Nanobody design against a Nocardia phosphopantetheine-binding protein

A serine at the start of a helix was the landmark of this site on a phosphopantetheine-binding protein from an unclassified Nocardia. Around it lay leucines, valines and phenylalanines, bordered by polar and acidic residues.

Target, possibly a single domain: MTATTTKVASYITSSFARDLVGTELPGDADLHAMGIVNSLGLVRLVSWVGQEFDIPVAELDFTPDQFHTVDRIVEFIRIHTDRRP

Starting nanobody, the first working design: QVQLVESGGGLVQAGGSLRLSCAASGFLDAILAMRWYRQAPGKEREWVAAIVVANDRTYYADSVKGRFTISRDNAKNTVYLQMNSLKPEDTAVYYCNVLQILPDWSSVDYWGQGTQVTVSA

This is the structural model for those sequences.
């Protein structure tokens, strides 16, 4: 488990599923299907990812599918941060 | 439904300035971003600037960076584009865009009708 994975999972549990704090959120758990994150929550989550990792989320060809799971969010972050000098 | 009305376009000499406005109305829940695009005759529409609604972070296309400033007035649901040091190549129809996230996690773009900006040499 990477530092990025831990940071993303912790933000999600503390922001949207406080009853799961201290419980491991599986990286493949579907945040929408499980009812953890609604549309307003997704706006907050995407905005937080953009701020926390300095990613221009408003300019990108963003789709909500990229945020369905912690694993997908971490991959999105890796793609948009790996090539920075 | 989101409705967008742009204003502030016009004719200006190179080196001049204009300020565009876009008033948003309707159902404004779960708006991720408010954006400006432009389309010159015979060219594809291109992104110009964006502001993330939740935290007001701004982003710009390289061609306008340092010359254009996007901002918004939360109380009026209005986004602005301050355009300084205008060049003839900035001549285009400027479109306001809003990106909304729906309950089923689909996304919807809303577009205004556009406002003409013409920069004479």
């Amino acid at each position: 488990m990477t530092a990025t994975t831990t940071k993303v999972a912790s933000y999600i549990t503390s922001s949207f599923a406080r009853d799961l704090v201290g419980t491991e959120l599986p990286g493949d758990a579907d945040l929408h299907a499980m009812g953890i994150v609604n549309s307003l929550g997704l706006v907050r989550l995407v905005s937080w990812v953009g701020q926390e990792f300095d990613i221009p989320v408003a300019e990108l060809d963003f789709t909500p599918d990229q945020f369905h799971t912690v694993d997908r969010i971490v991959e999105f972050i890796r793609i948009h941060t790996d090539r920075r000098p | 439904q989101v409705q967008l009305v742009e204003s502030g376009g016009g004719l200006v000499q190179a080196g001049g300035s204009l300020r565009l406005s876009c008033a948003a109305s309707g159902f404004l829940d779960a708006i991720l971003a408010m954006r400006w695009y432009r389309q010159a005759p015979g060219k594809e529409r291109e992104w110009v600037a964006a502001i993330v609604v939740a935290n007001d972070r701004t982003y710009y296309a390289d061609s306008v960076k340092g010359r254009f400033t996007i901002s918004r007035d939360n109380a009026k649901n209005t986004v602005y584009l301050q355009m300084n040091s205008l060049k003839p190549e900035d001549t285009a129809v400027y479109y306001c865009n809003v990106l909304q996230i729906l309950p089923d996690w689909s996304s919807v773009d809303y577009w205004g009708q556009g406002t003409q900006v013409t920069v004479s040499a």

Numbering is sequential along each chain, without an antibody scheme. All structures and binding outcomes were computed, not measured. Mutations were made in the nanobody, and target residues are marked as such.

Step 1. Arginine in place of Ala30 (CDR1) came with valine in place of Ala50 (CDR2). Predicted affinity fell sharply. Arg30 kept the contact with target Ser39 and added Leu40, but Val50 only grazed target Ala58, which also lost binder Ala33 and Tyr59. The branched valine may have crowded a close fit.

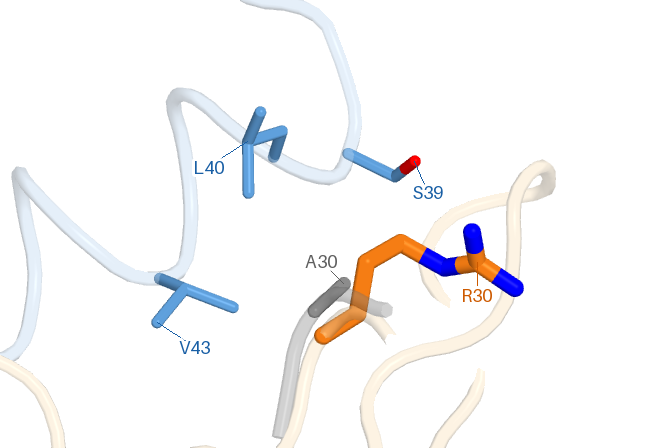
Arginine in place of Ala30 near target Ser39, Leu40 and Val43, with the old side chain gray, the new orange and the target blue. These views use one predicted model apiece and draw its polar contacts as dashes; the text goes by what most predictions agree on, which may be fewer bonds.

Step 2. Versus the working design, leucine in place of Arg35 (CDR1) with tryptophan in place of Ile101 (CDR3) was predicted to bind far worse. No reliable complex emerged. Leucine could not replace arginine's hydrogen bond to the backbone of target Ala58, and tryptophan may have been too bulky where isoleucine had met target Ser39 and Val43.

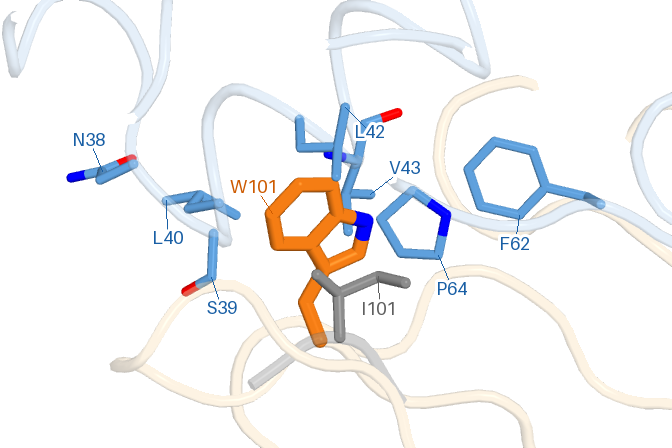
Tryptophan in place of Ile101, with target Ser39, Leu42 and Val43.

Step 3. Methionine in place of Pro103 and leucine in place of Asp104, both in CDR3, severely impaired modelled binding. The backbone hydrogen bond from Pro103 to target His32 disappeared. Both new side chains only brushed the target, so their hydrophobic surface apparently bought little.

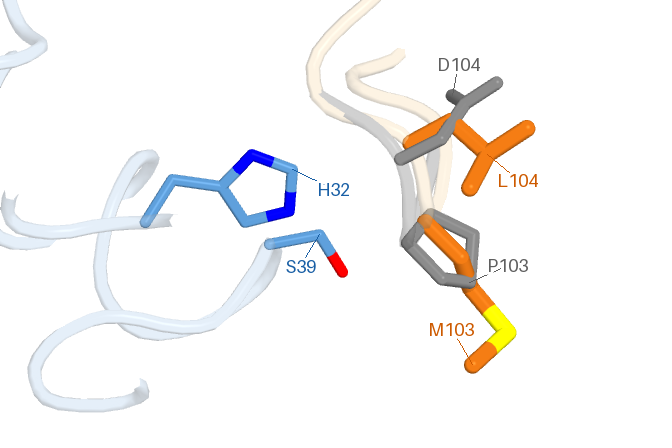
Methionine in place of Pro103 and leucine in place of Asp104, with target His32 and Ser39.

Step 4. For isoleucine in place of Arg57 (CDR2) with threonine in place of Ile101, the computed effect on binding was strongly unfavorable. The nanobody could not be placed with confidence. Arg57 had lain against target Gln51 and formed a salt bridge with Asp54, which isoleucine cannot do, while threonine brought polarity next to target Val43.

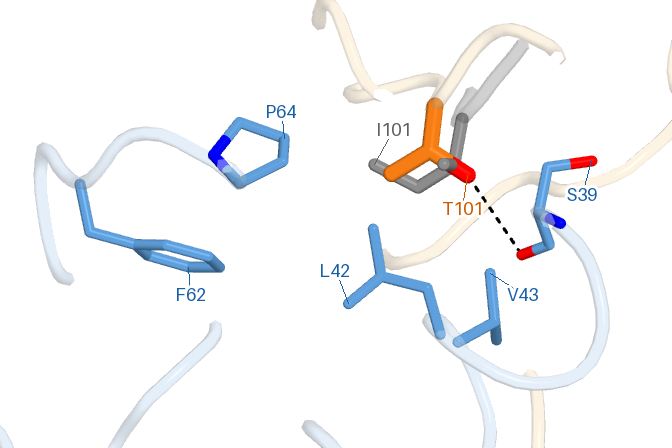
Threonine in place of Ile101, with target Ser39, Leu42 and Val43.

Step 5. Glycine in place of Asp56 (CDR2) accompanied glutamate in place of Pro103. Predicted affinity was about the same, and the working design stayed. Position 56 had no stable contact either way. Glu103 traded the bond to target His32 for one to Ser39, plausibly an even exchange.

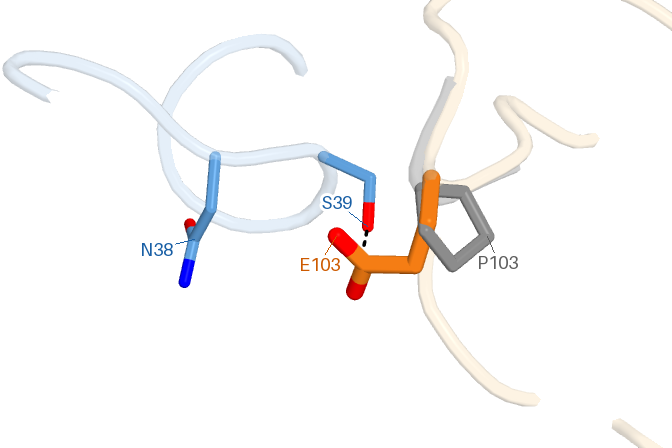
Glutamate in place of Pro103, with target Asn38 and Ser39.

Step 6. Against the working design, tryptophan in place of Arg35 with asparagine in place of Trp105 (CDR3) was expected to bind far worse. The model found no dependable arrangement. Trp105 had filled a pocket of target His32, Val37, Leu42, Pro64, Phe67 and His68 and hydrogen-bonded to the Val37 backbone. Small, polar asparagine seemed a poor substitute, though the mutation at 35 may have contributed.

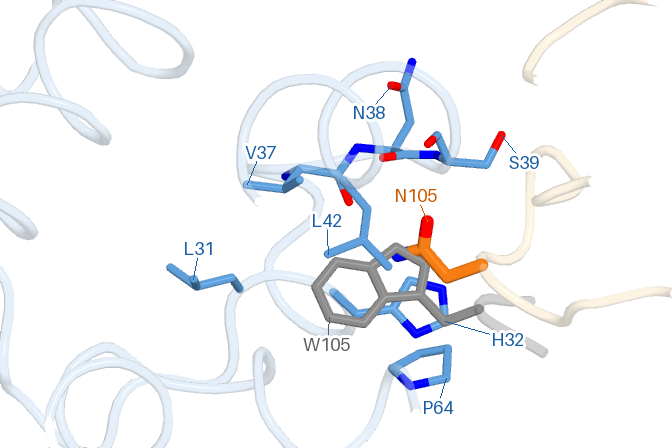
Asparagine in place of Trp105, with target His32, Val37, Leu42 and Pro64.

Step 7. Leucine in place of Ala54 (CDR2) and methionine in place of Ser107 (CDR3) improved predicted binding, and both entered the working design. Alanine had scarcely reached target Ser47, whereas leucine rested on it and on Arg44. Methionine kept the contact with target Pro64 and added Phe62. Both longer side chains probably covered surface that had been left exposed.

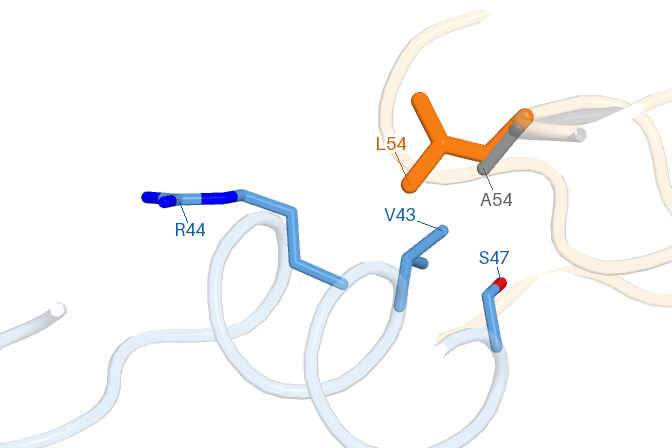
Leucine in place of Ala54, with target Val43, Arg44 and Ser47.

Step 8. The modelled effect of threonine in place of Ala50 with tyrosine in place of Ile51 (CDR2) was unfavorable. Like valine earlier, threonine only skimmed target Ala58, again suggesting little room for branching. Position 51 made no lasting contact before or after, and binder Asn55 lost its hydrogen bond to target Gln51.

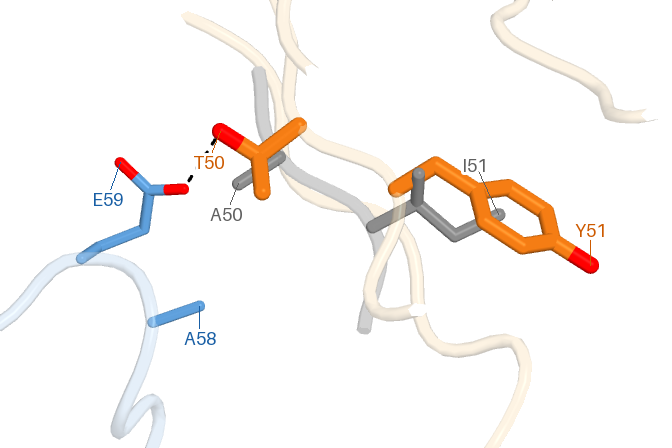
Threonine in place of Ala50 and tyrosine in place of Ile51, with target Ala58 and Glu59.

Step 9. Tyrosine in place of Arg35 came with valine in place of Tyr59 (CDR2). Predicted affinity rose, and both were kept. Tyr35 preserved the hydrogen bond to the backbone of target Ala58 and added packing there, perhaps combining a suitable reach and donor as leucine and tryptophan could not. Val59 gave up target Ala58 and a hydrogen bond to the Ile55 backbone, but held Pro56 and gained Glu59.

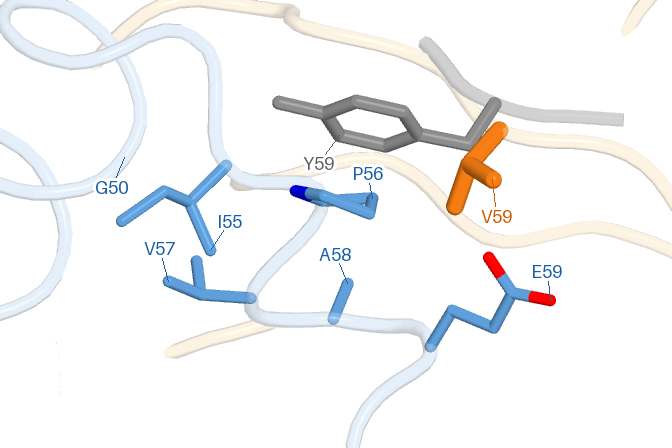
Valine in place of Tyr59, with target Ile55, Pro56, Ala58 and Glu59.

Step 10. Relative to the working design, phenylalanine in place of Leu32 (CDR1) with leucine in place of Arg57 was predicted to bind far worse. No trustworthy complex formed. Leu32 had nestled among target Val43, Val46 and Phe62, where a rigid ring may not have fitted. The salt bridge to target Asp54 was also forfeited, as in step 4.

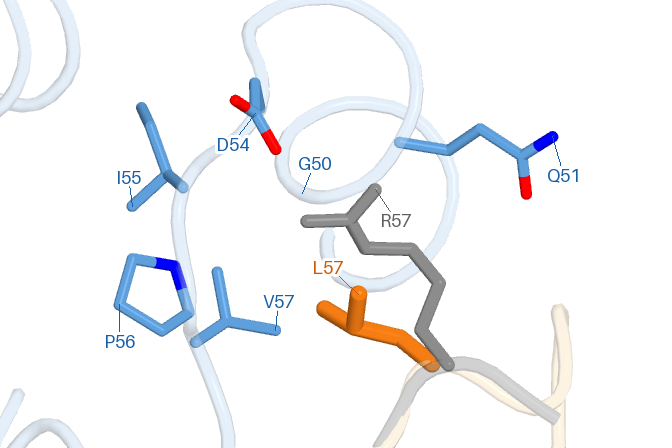
Leucine in place of Arg57, with target Gln51 and Asp54.

Step 11. Threonine in place of Asp104 and tyrosine in place of Trp105 weakened computed binding. Tyrosine retained most of the pocket and touched target Asn38, but lost Phe67 and the bond to the Val37 backbone. Thr104 made no consistent contact, and binder Pro103 lost its bond to target His32.

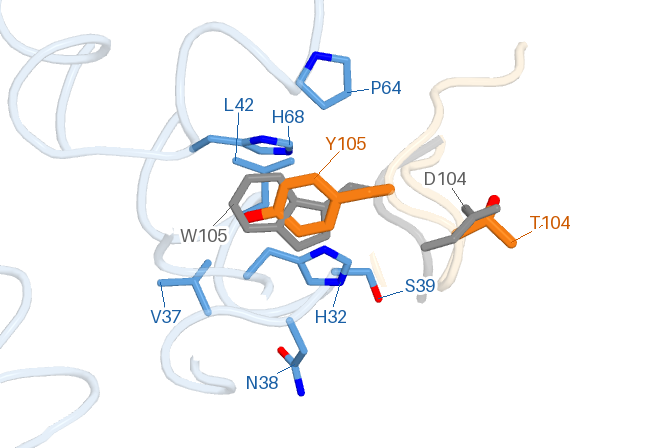
Tyrosine in place of Trp105 and threonine in place of Asp104, with target His32, Val37, Leu42 and His68.

Step 12. For tryptophan in place of Ile31 (CDR1) with serine in place of Ile101, the predicted effect was strongly unfavorable. The binding position became uncertain. Ile31 had only grazed target Val43, whereas Ile101 had covered Ser39, Leu42 and Val43. Larger and more polar replacements at 101 had all fared badly, suggesting a need for medium-sized hydrophobic bulk, although none was tested alone.

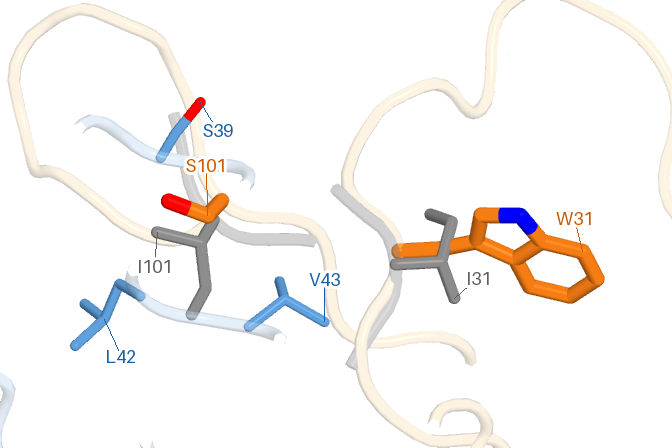
Serine in place of Ile101 and tryptophan in place of Ile31, with target Ser39, Leu42 and Val43.

Step 13. Valine in place of Ile31 was paired with tyrosine in place of Trp105. Expected affinity dropped steeply. Val31 brushed target Val43 as isoleucine had. Tyr105 kept the bond to the target's Val37 backbone this time but again missed Phe67, so that bond alone seemed insufficient. The contacts did not explain why the loss exceeded that of step 11.

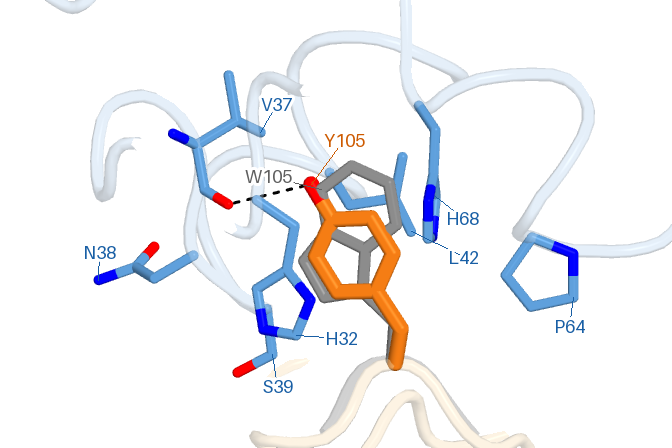
Tyrosine in place of Trp105, with target His32, Val37, Leu42 and His68.

Step 14. Compared with the working design, valine in place of Pro103 with arginine in place of Trp105 bound far worse in the prediction. No credible placement was found. Arginine would have put a charge into the largely hydrophobic pocket around target Val37 and Leu42, and valine may have disturbed the loop beside target His32.

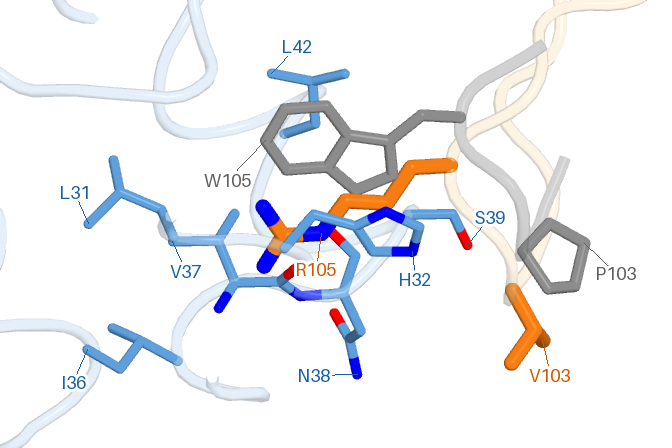
Arginine in place of Trp105 and valine in place of Pro103, with target His32, Val37 and Leu42.

Step 15. Tyrosine in place of Val59 and serine in place of Met107, both reversions, impaired predicted binding. Tyrosine regained target Ala58 but not the bond to Ile55. Serine held neither target Phe62 nor Pro64, making the lost methionine packing the likelier cause.

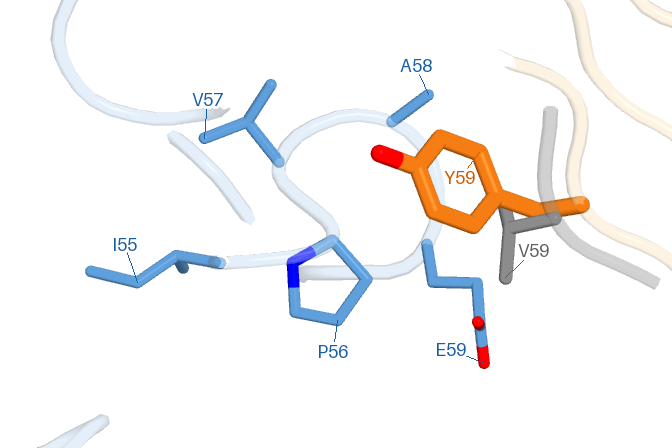
Tyrosine in place of Val59, with target Pro56, Ala58 and Glu59.

Step 16. The computed effect of phenylalanine in place of Ala33 (CDR1) with glutamine in place of Asp109 (CDR3) was favorable, and both were adopted. Alanine had hardly reached target Ala58, while the ring lay against Val57, Ala58 and Phe62, the last of which lost binder Leu32. Position 109 had no steady contact either way, so the ring probably supplied the gain.

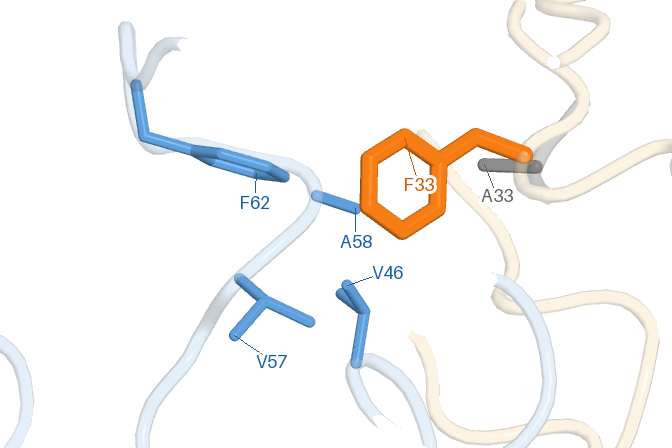
Phenylalanine in place of Ala33, with target Val46, Val57, Ala58 and Phe62.

The best design carried Phe33, Tyr35, Leu54, Val59, Met107 and Gln109. It had a confidently modelled interface and was predicted to bind far better than the start.

Final nanobody: QVQLVESGGGLVQAGGSLRLSCAASGFLDAILFMYWYRQAPGKEREWVAAIVVLNDRTVYADSVKGRFTISRDNAKNTVYLQMNSLKPEDTAVYYCNVLQILPDWSMVQYWGQGTQVTVSA

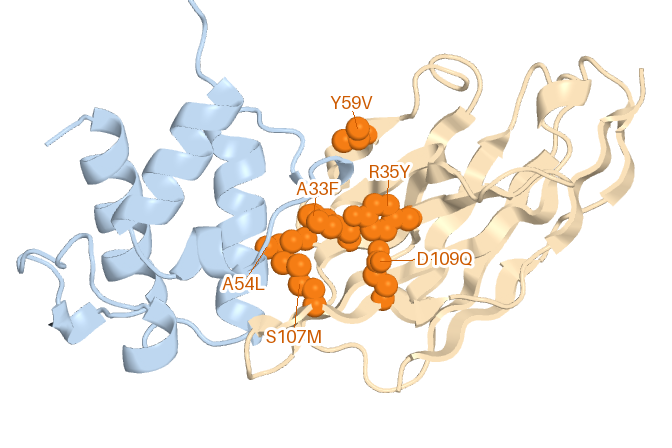
The final complex, with the target pale blue, the nanobody pale orange and side chains differing from the start as orange spheres.

Because mutations came in pairs, preferences at single positions remained inferences. The predictions favored tryptophan at binder position 105, reaching target Phe67 and bonding to the Val37 backbone, with Ile101 and Leu32 against the helix bearing target Val43. They favored hydrophobic cover of target Phe62 by Phe33 and Met107, and of target Arg44 and Ser47 by Leu54, with valine at 59 beside target Pro56. The preferred polar anchors were Tyr35 to the target's Ala58 backbone, Arg57 to target Asp54, and the unchanged Asn55 to target Ser47 and Gln51. At 103, they accepted proline or glutamate, each making a hydrogen bond. They argued against smaller or charged residues at 105, polar or bulky ones at 101, branching at 50, and aliphatic replacements for Arg57.